The target was the glucose PTS transporter subunit EIIB.

Target sequence: MTSSVWTAPGSDVKGQSEPSGAHGSAGWSQAHSQRGHAMSKAEKIIAGLGGAGNIVEVEACITRLRTEVKDASLVNEGALKAAGAHGVLAAGTAVQVIVGPEADTLAEDIEDLL

Starting nanobody, numbered sequentially rather than by an antibody scheme: DVQLVESGGGLVQAGGSLRLSCAASGFTLDNSYEYWGRQAPGKGREWVSGILGDDGSAAYASSVKGRFTISRDNAKNTLYLQMNNLKPEDTALYYCARVDLDDDDHDDKLYWGQGTQVTVSS

Every structure and binding effect described here was computed, not measured.

Trial 1 made V99L+D102E+D108W in the binder's CDR3. The starting design, which served as the current lead, had no reliable pose, so its residues had no assignable contacts. Computationally, the variant bound less well than the lead. It also lacked a reliable pose, leaving the effect of these larger side chains unexplained.

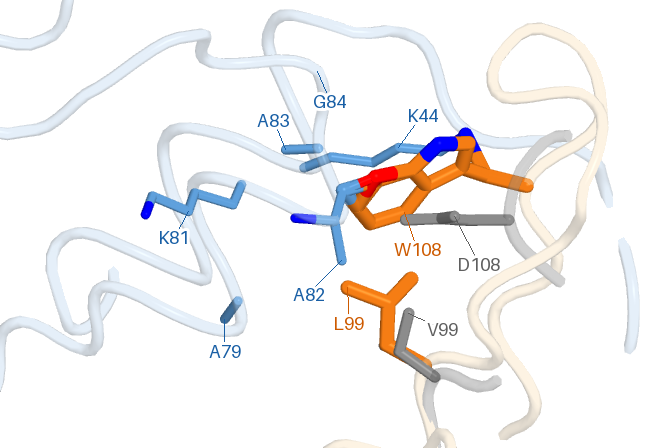
Binder D108W and V99L near target K44, A79 and K81 to G84, with old side chains gray, new ones orange and target residues blue. Only one of the repeated predictions is pictured each time, with dashes for its possible hydrogen bonds; the text follows the consensus of the predictions, so the two can differ.

Trial 2 tested D108W alone, replacing an acid of unknown contacts with a bulky aromatic. Predicted binding deteriorated versus the current lead. No clear pose emerged, but here the loss could be assigned to the tryptophan substitution.

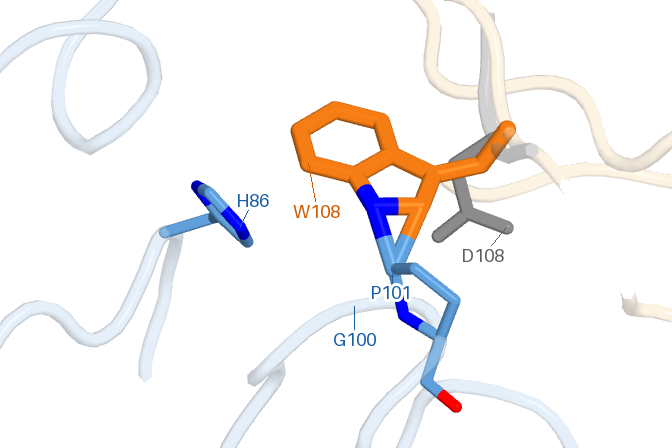
Binder D108W with target H86, G100 and P101.

Trial 3 made Y33R in CDR1, exchanging a ring with no known partner for a positive charge. The variant was predicted to bind worse and was dropped. Its placement was too uncertain to suggest why.

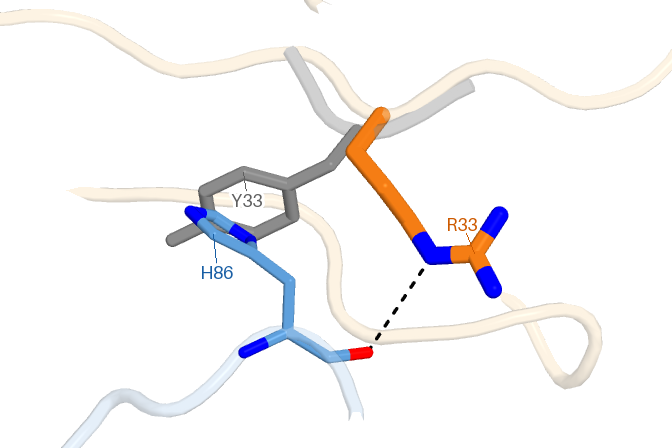
Binder Y33R with target H86.

Trial 4 made L52E+V99M+D108Y, adding an acid to CDR2 and removing one from CDR3. On this prediction, the mutations weakened binding. Neither design offered dependable contacts to compare.

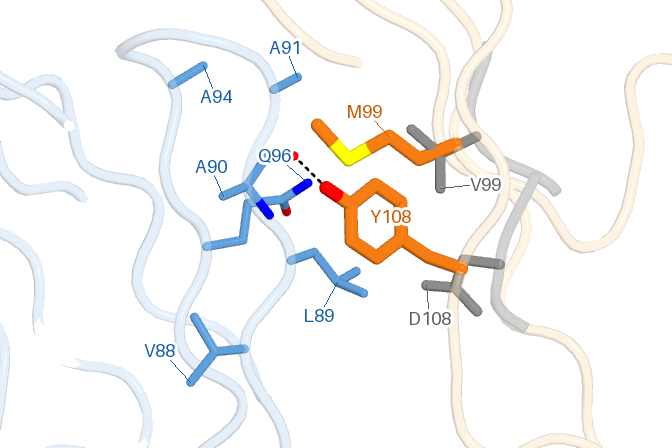
Binder D108Y and V99M with target V88 to A91, A94 and Q96.

Trial 5 made H106S+D107S+D108E, keeping this stretch of CDR3 polar. Against the current lead, computed binding was about a tie. The pose remained unresolved, and the mutations were not kept.

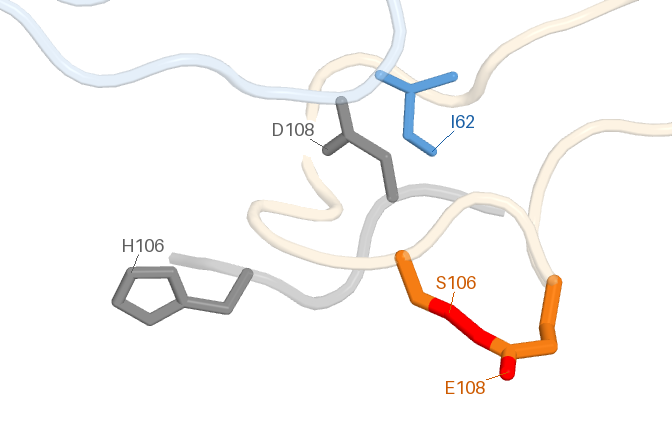
Binder D108E and H106S with target I62.

Trial 6 changed one residue in each CDR with Y33S+S57T+L101N. Adding these was expected to make binding weaker. Losing aromatic and aliphatic surface may have mattered, though there was no trustworthy pose to confirm it.

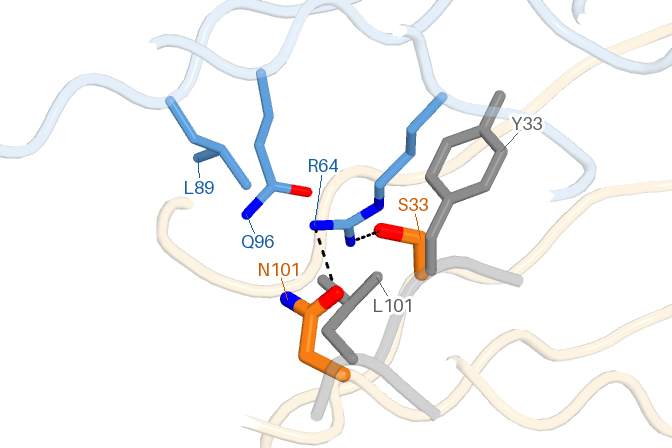
Binder L101N and Y33S with target R64, L89 and Q96.

Trial 7 made Y33R+L52E+D107Y, charging two neutral positions and neutralizing a third. The binder carrying them compared unfavorably with the current lead in predicted binding. Its contacts were uncertain, although the result agreed with that of Y33R alone.

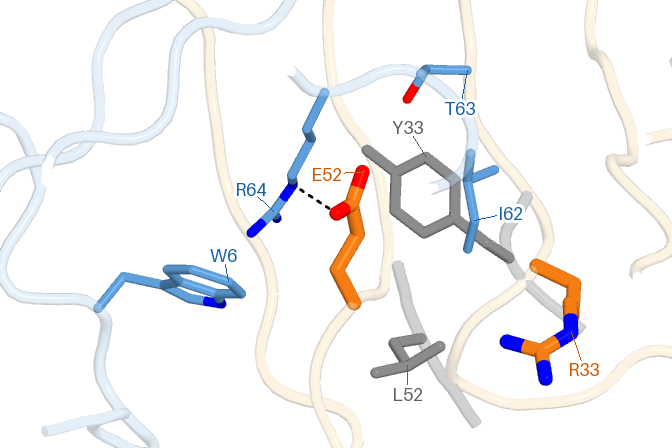
Binder L52E and Y33R with target W6, I62, T63 and R64.

Trial 8 made Y33T+D108G+L110R, shrinking two residues and introducing a positive charge. Modelled binding fell below that of the current lead. With no settled pose, the cause stayed open.

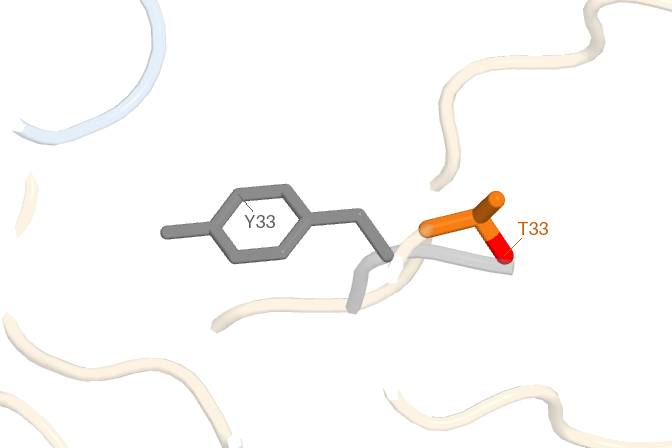
Binder Y33T, with no target residue close enough to draw.

Trial 9 made D105W+D108Q+L110I, removing two CDR3 acids and changing the branching at position 110. The variant was set aside as a poorer predicted binder. It too could not be placed reliably on the target.

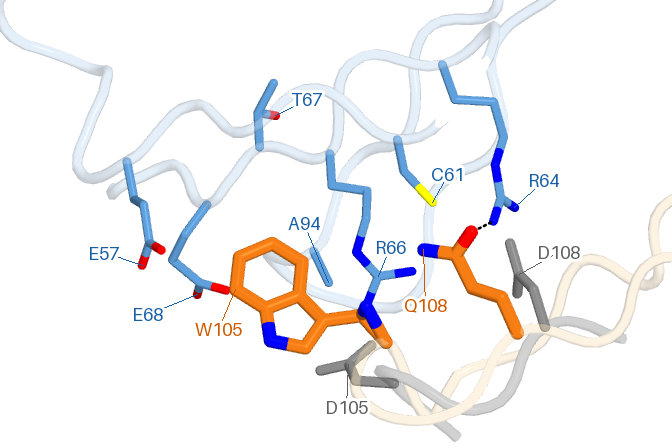
Binder D108Q and D105W with target residues including C61, R64, R66 and E68.

Trial 10 made D103F, replacing a CDR3 acid of unknown contacts with a nonpolar ring. On this prediction, binding became far stronger, and the variant became the current lead. A well-defined pose appeared, with binder F103 lying against target R64, L89 and Q96. A phenyl ring can cover a leucine and the methylene stems of arginine and glutamine, whereas aspartate is costly to bury, which probably explained the gain.

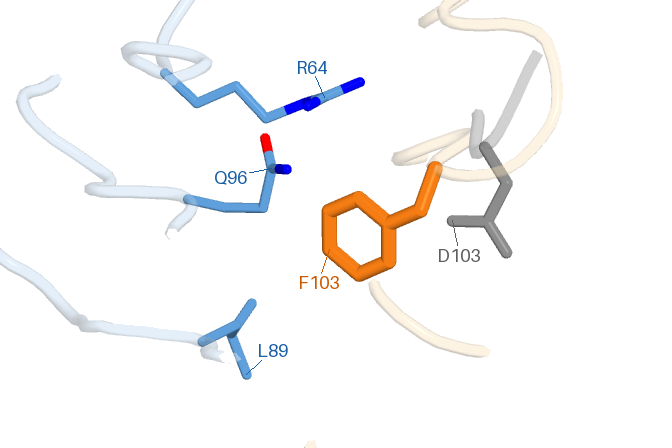
Binder D103F with target R64, L89 and Q96.

Trial 11 made S57R+F103Q+D108I on that lead. Binder S57 had grazed target K81 and H86, and F103 had occupied the patch just described. Binder D108 had rested against target C61 and I62 and formed a salt bridge with R64. The predicted advantage went to the current lead by a wide margin. The variant had no dependable pose, plausibly because it gave up both the ring and the salt bridge.

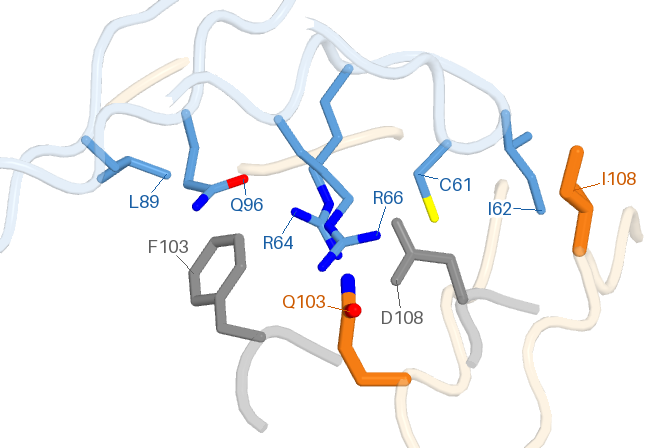
Binder D108I and F103Q with target C61, I62, R64, R66, L89 and Q96.

Trial 12 made Y35W+L101R+F103L. Binder Y35 had touched target P101, binder L101 had touched target I98, and F103 had covered its usual patch. These mutations were expected to make binding much weaker. The pose again became uncertain. A charge beside target I98, a larger ring at 35 or the missing ring at 103 could each have contributed.

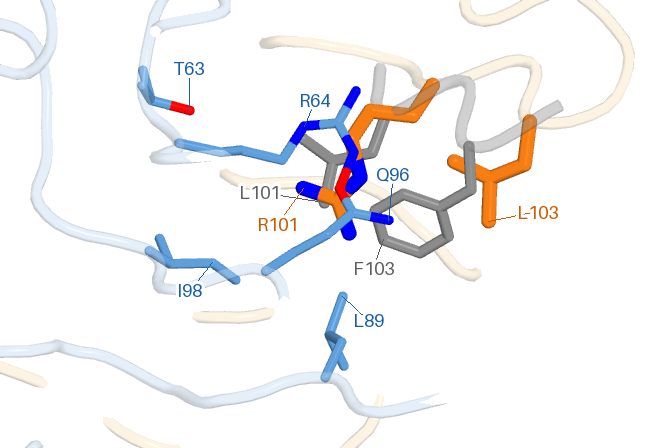
Binder F103L and L101R with target T63, R64, L89, Q96 and I98.

Trial 13 made L101W+H106D+D108G. Binder L101 had contacted target I98, H106 had hydrogen-bonded to target R64 and R66, and D108 had paired with target R64. Computationally, the variant bound better than the current lead and replaced it, carrying all three mutations forward alongside D103F.

In a shifted pose, binder W101 spread across target R64, L89 and I98 and hydrogen-bonded to Q96. Binder D106 formed a salt bridge with target R66, while G108 made only glancing contact. Binder N31 and D54 reached target L89, and F103 traded target R64 for A90. Binder V99 left target T63, and D102 lost its backbone hydrogen bond to target R64. The broader ring and new charge pair may have outweighed these losses, but no mutation was isolated.

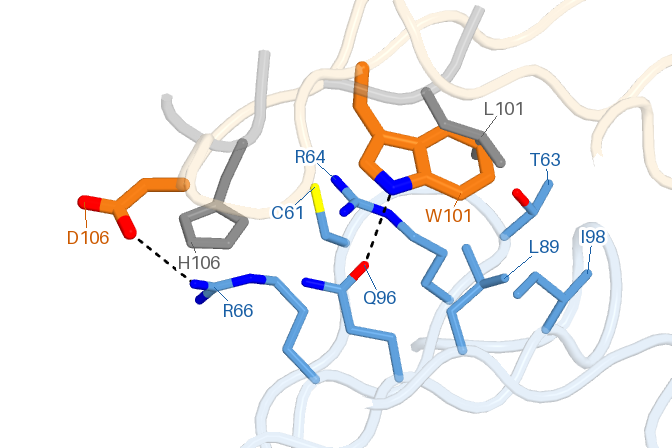
Binder L101W and H106D with target residues including R64, R66, L89, Q96 and I98.

Trial 14 made D54G+W101L+G108D. Binder D54 had leaned on target L89, W101 had spanned target R64, L89, Q96 and I98, and G108 had hardly made contact. Predicted binding deteriorated sharply versus the current lead. The pose moved, and binder D108, D102 and F103 regained their interactions with target R64. However, G54 had no stable partner, L101 only brushed the target, binder N31 left target L89, and F103 left target A90 and A91. Restoring the salt bridge apparently could not compensate for thinner packing.

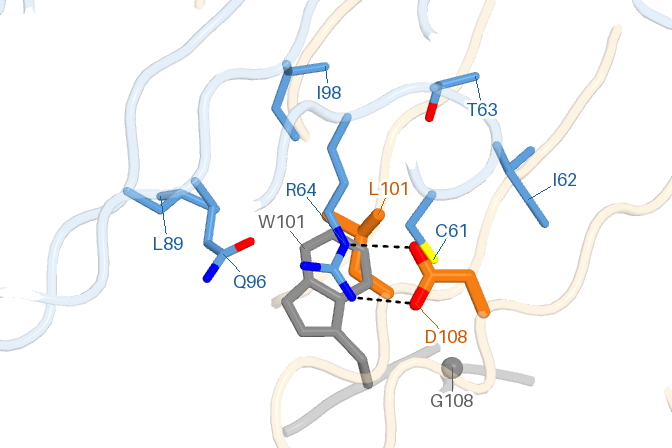
Binder W101L and G108D with target C61 to R64, L89, Q96 and I98.

Trial 15 made W101Y+F103M+D106W. Alongside the broad contact of W101, binder F103 had covered target L89, A90, A91, A94 and Q96, with a backbone hydrogen bond to Q96. Binder D106 had paired with target R66. The variant was predicted to bind far worse and was dropped. No reliable pose remained, and losing the phenyl ring or the charge pair was a possible cause.

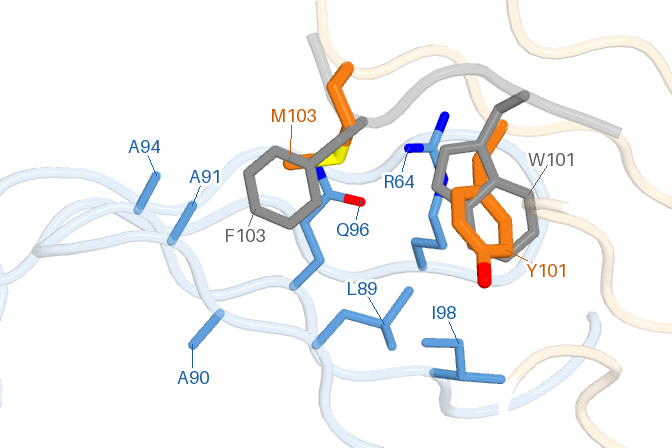
Binder F103M and W101Y with target R64, L89 to A91, A94, Q96 and I98.

Trial 16 made D54P+W101F+G108D. As before, binder D54 had touched target L89, W101 had spanned target R64, L89, Q96 and I98, and G108 had offered little contact. On this prediction, binding became stronger, and the variant became the current lead.

Binder P54 kept the contact with target L89, while F101 covered target R64, L89 and I98 without the hydrogen bond to Q96. Binder D108 again met target C61 and I62 and paired with R64. As the pose shifted, binder L52 gained target L89, and D102 and F103 returned to target R64. Binder N31, V99 and F103 lost target L89, I62 and A90, respectively. The trial 14 variant differed only at 54 and 101, so P54 and F101 together accounted for the gap between the two, perhaps by preserving packing and stiffening CDR2.

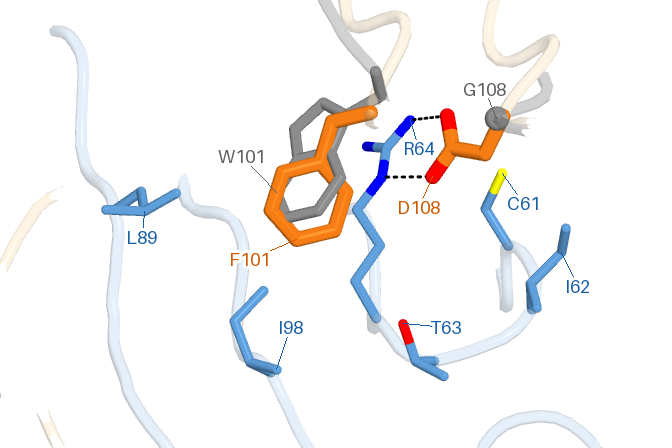
Binder W101F and G108D with target C61 to R64, L89 and I98.

Trial 17 made Y33W+L52D+D108S. Binder Y33 had lain against target T63, H86 and I98, hydrogen-bonding to H86. Binder L52 had covered target G87, L89 and I98, and D108 had held its salt bridge. Computed binding strongly favored the current lead. The variant could not be placed with confidence. An acid probably suited the nonpolar patch poorly, though the other mutations also removed useful groups.

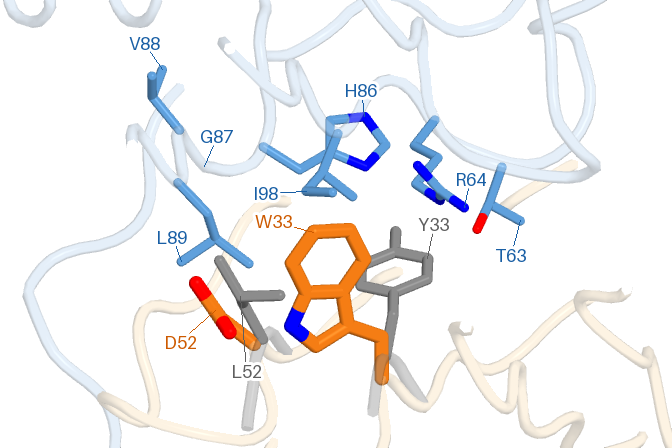
Binder Y33W and L52D with target T63, R64, H86 to L89 and I98.

Trial 18 made Y33S alone, removing the ring that had contacted target T63, H86 and I98. This mutation was expected to make binding much weaker. The pose became unresolved. Serine retained a hydroxyl but was presumably too short to reach target H86 or fill the space left by the ring.

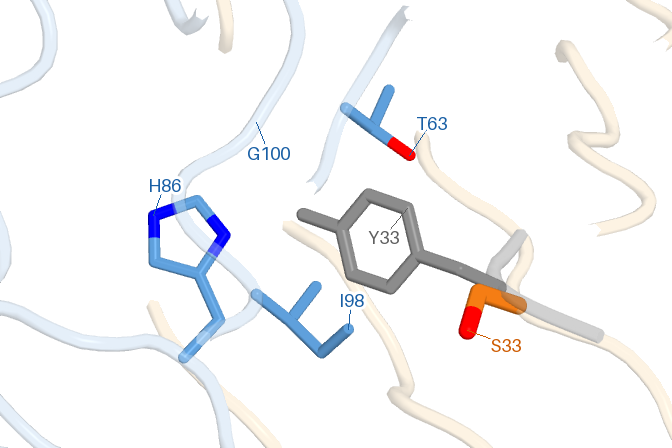
Binder Y33S with target T63, H86, I98 and G100.

Trial 19 made Y35L+G56R+F103L. Binder Y35 had touched target P101, G56 had lacked a steady partner, and F103 had covered target R64, L89 and Q96. Computationally, the variant bound far less well than the current lead. In an altered pose, binder L103 kept target R64 and Q96 but missed L89, and binder D102 lost its backbone hydrogen bond. Binder L35 and W112 met target W6, V99 met target I62, and R56 found no lasting contact. The leucines probably failed to replace the rings' packing, although their effects were not separated from G56R.

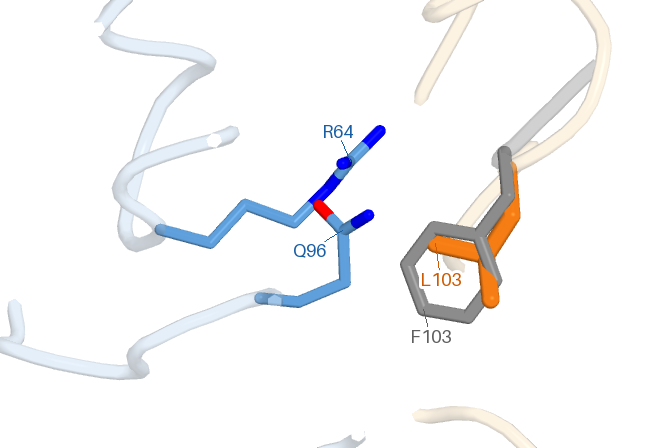
Binder F103L with target R64 and Q96.

The best design overall came from trial 16. It differed from the start by D54P+L101F+D103F+H106D and was predicted to bind far better, with a confidently modelled interface.

Final sequence: DVQLVESGGGLVQAGGSLRLSCAASGFTLDNSYEYWGRQAPGKGREWVSGILGPDGSAAYASSVKGRFTISRDNAKNTLYLQMNNLKPEDTALYYCARVDFDFDDDDDKLYWGQGTQVTVSS

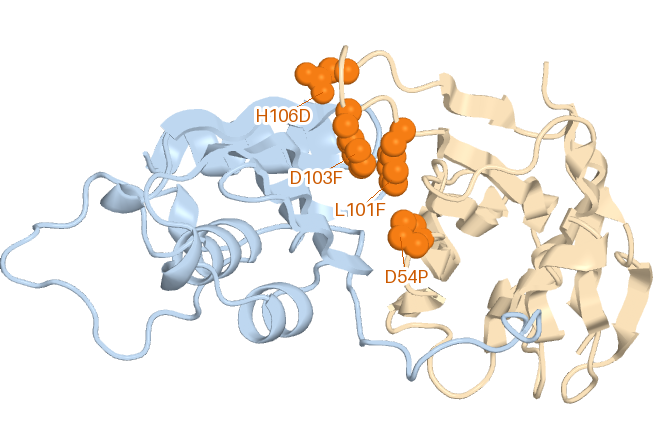
The final complex, with the target pale blue, the binder pale orange and side chains that differ from the start as orange spheres.

The predictions favored aromatic side chains at binder positions 101 and 103, covering the surface formed by target R64, L89, Q96 and I98. They also favored tyrosine at 33, packed against target T63, H86 and I98 and hydrogen-bonded to H86. F103 and Y33 had the firmest support because single mutations tested them. The evidence for F101 came from combined changes.

Around those rings, the best model placed nonpolar binder L52 and P54 against target L89, and acidic D106 and D108 against the target's R64 and R66 pair. The acid at 108 was not indispensable, since one lead carried glycine there. Binder Y35, W47 and A59 covered the region of target H86 and P101, binder V99 and L110 met target T63 and I62, and the backbone of binder D102 hydrogen-bonded to target R64.

The predictions argued against serine or arginine at 33, tryptophan at 108 in the starting design, and giving up the ring at 103. With less certainty, because the mutations came in groups, they also disfavored an acid at 52, replacing Y35, and a small or charged side chain at 101.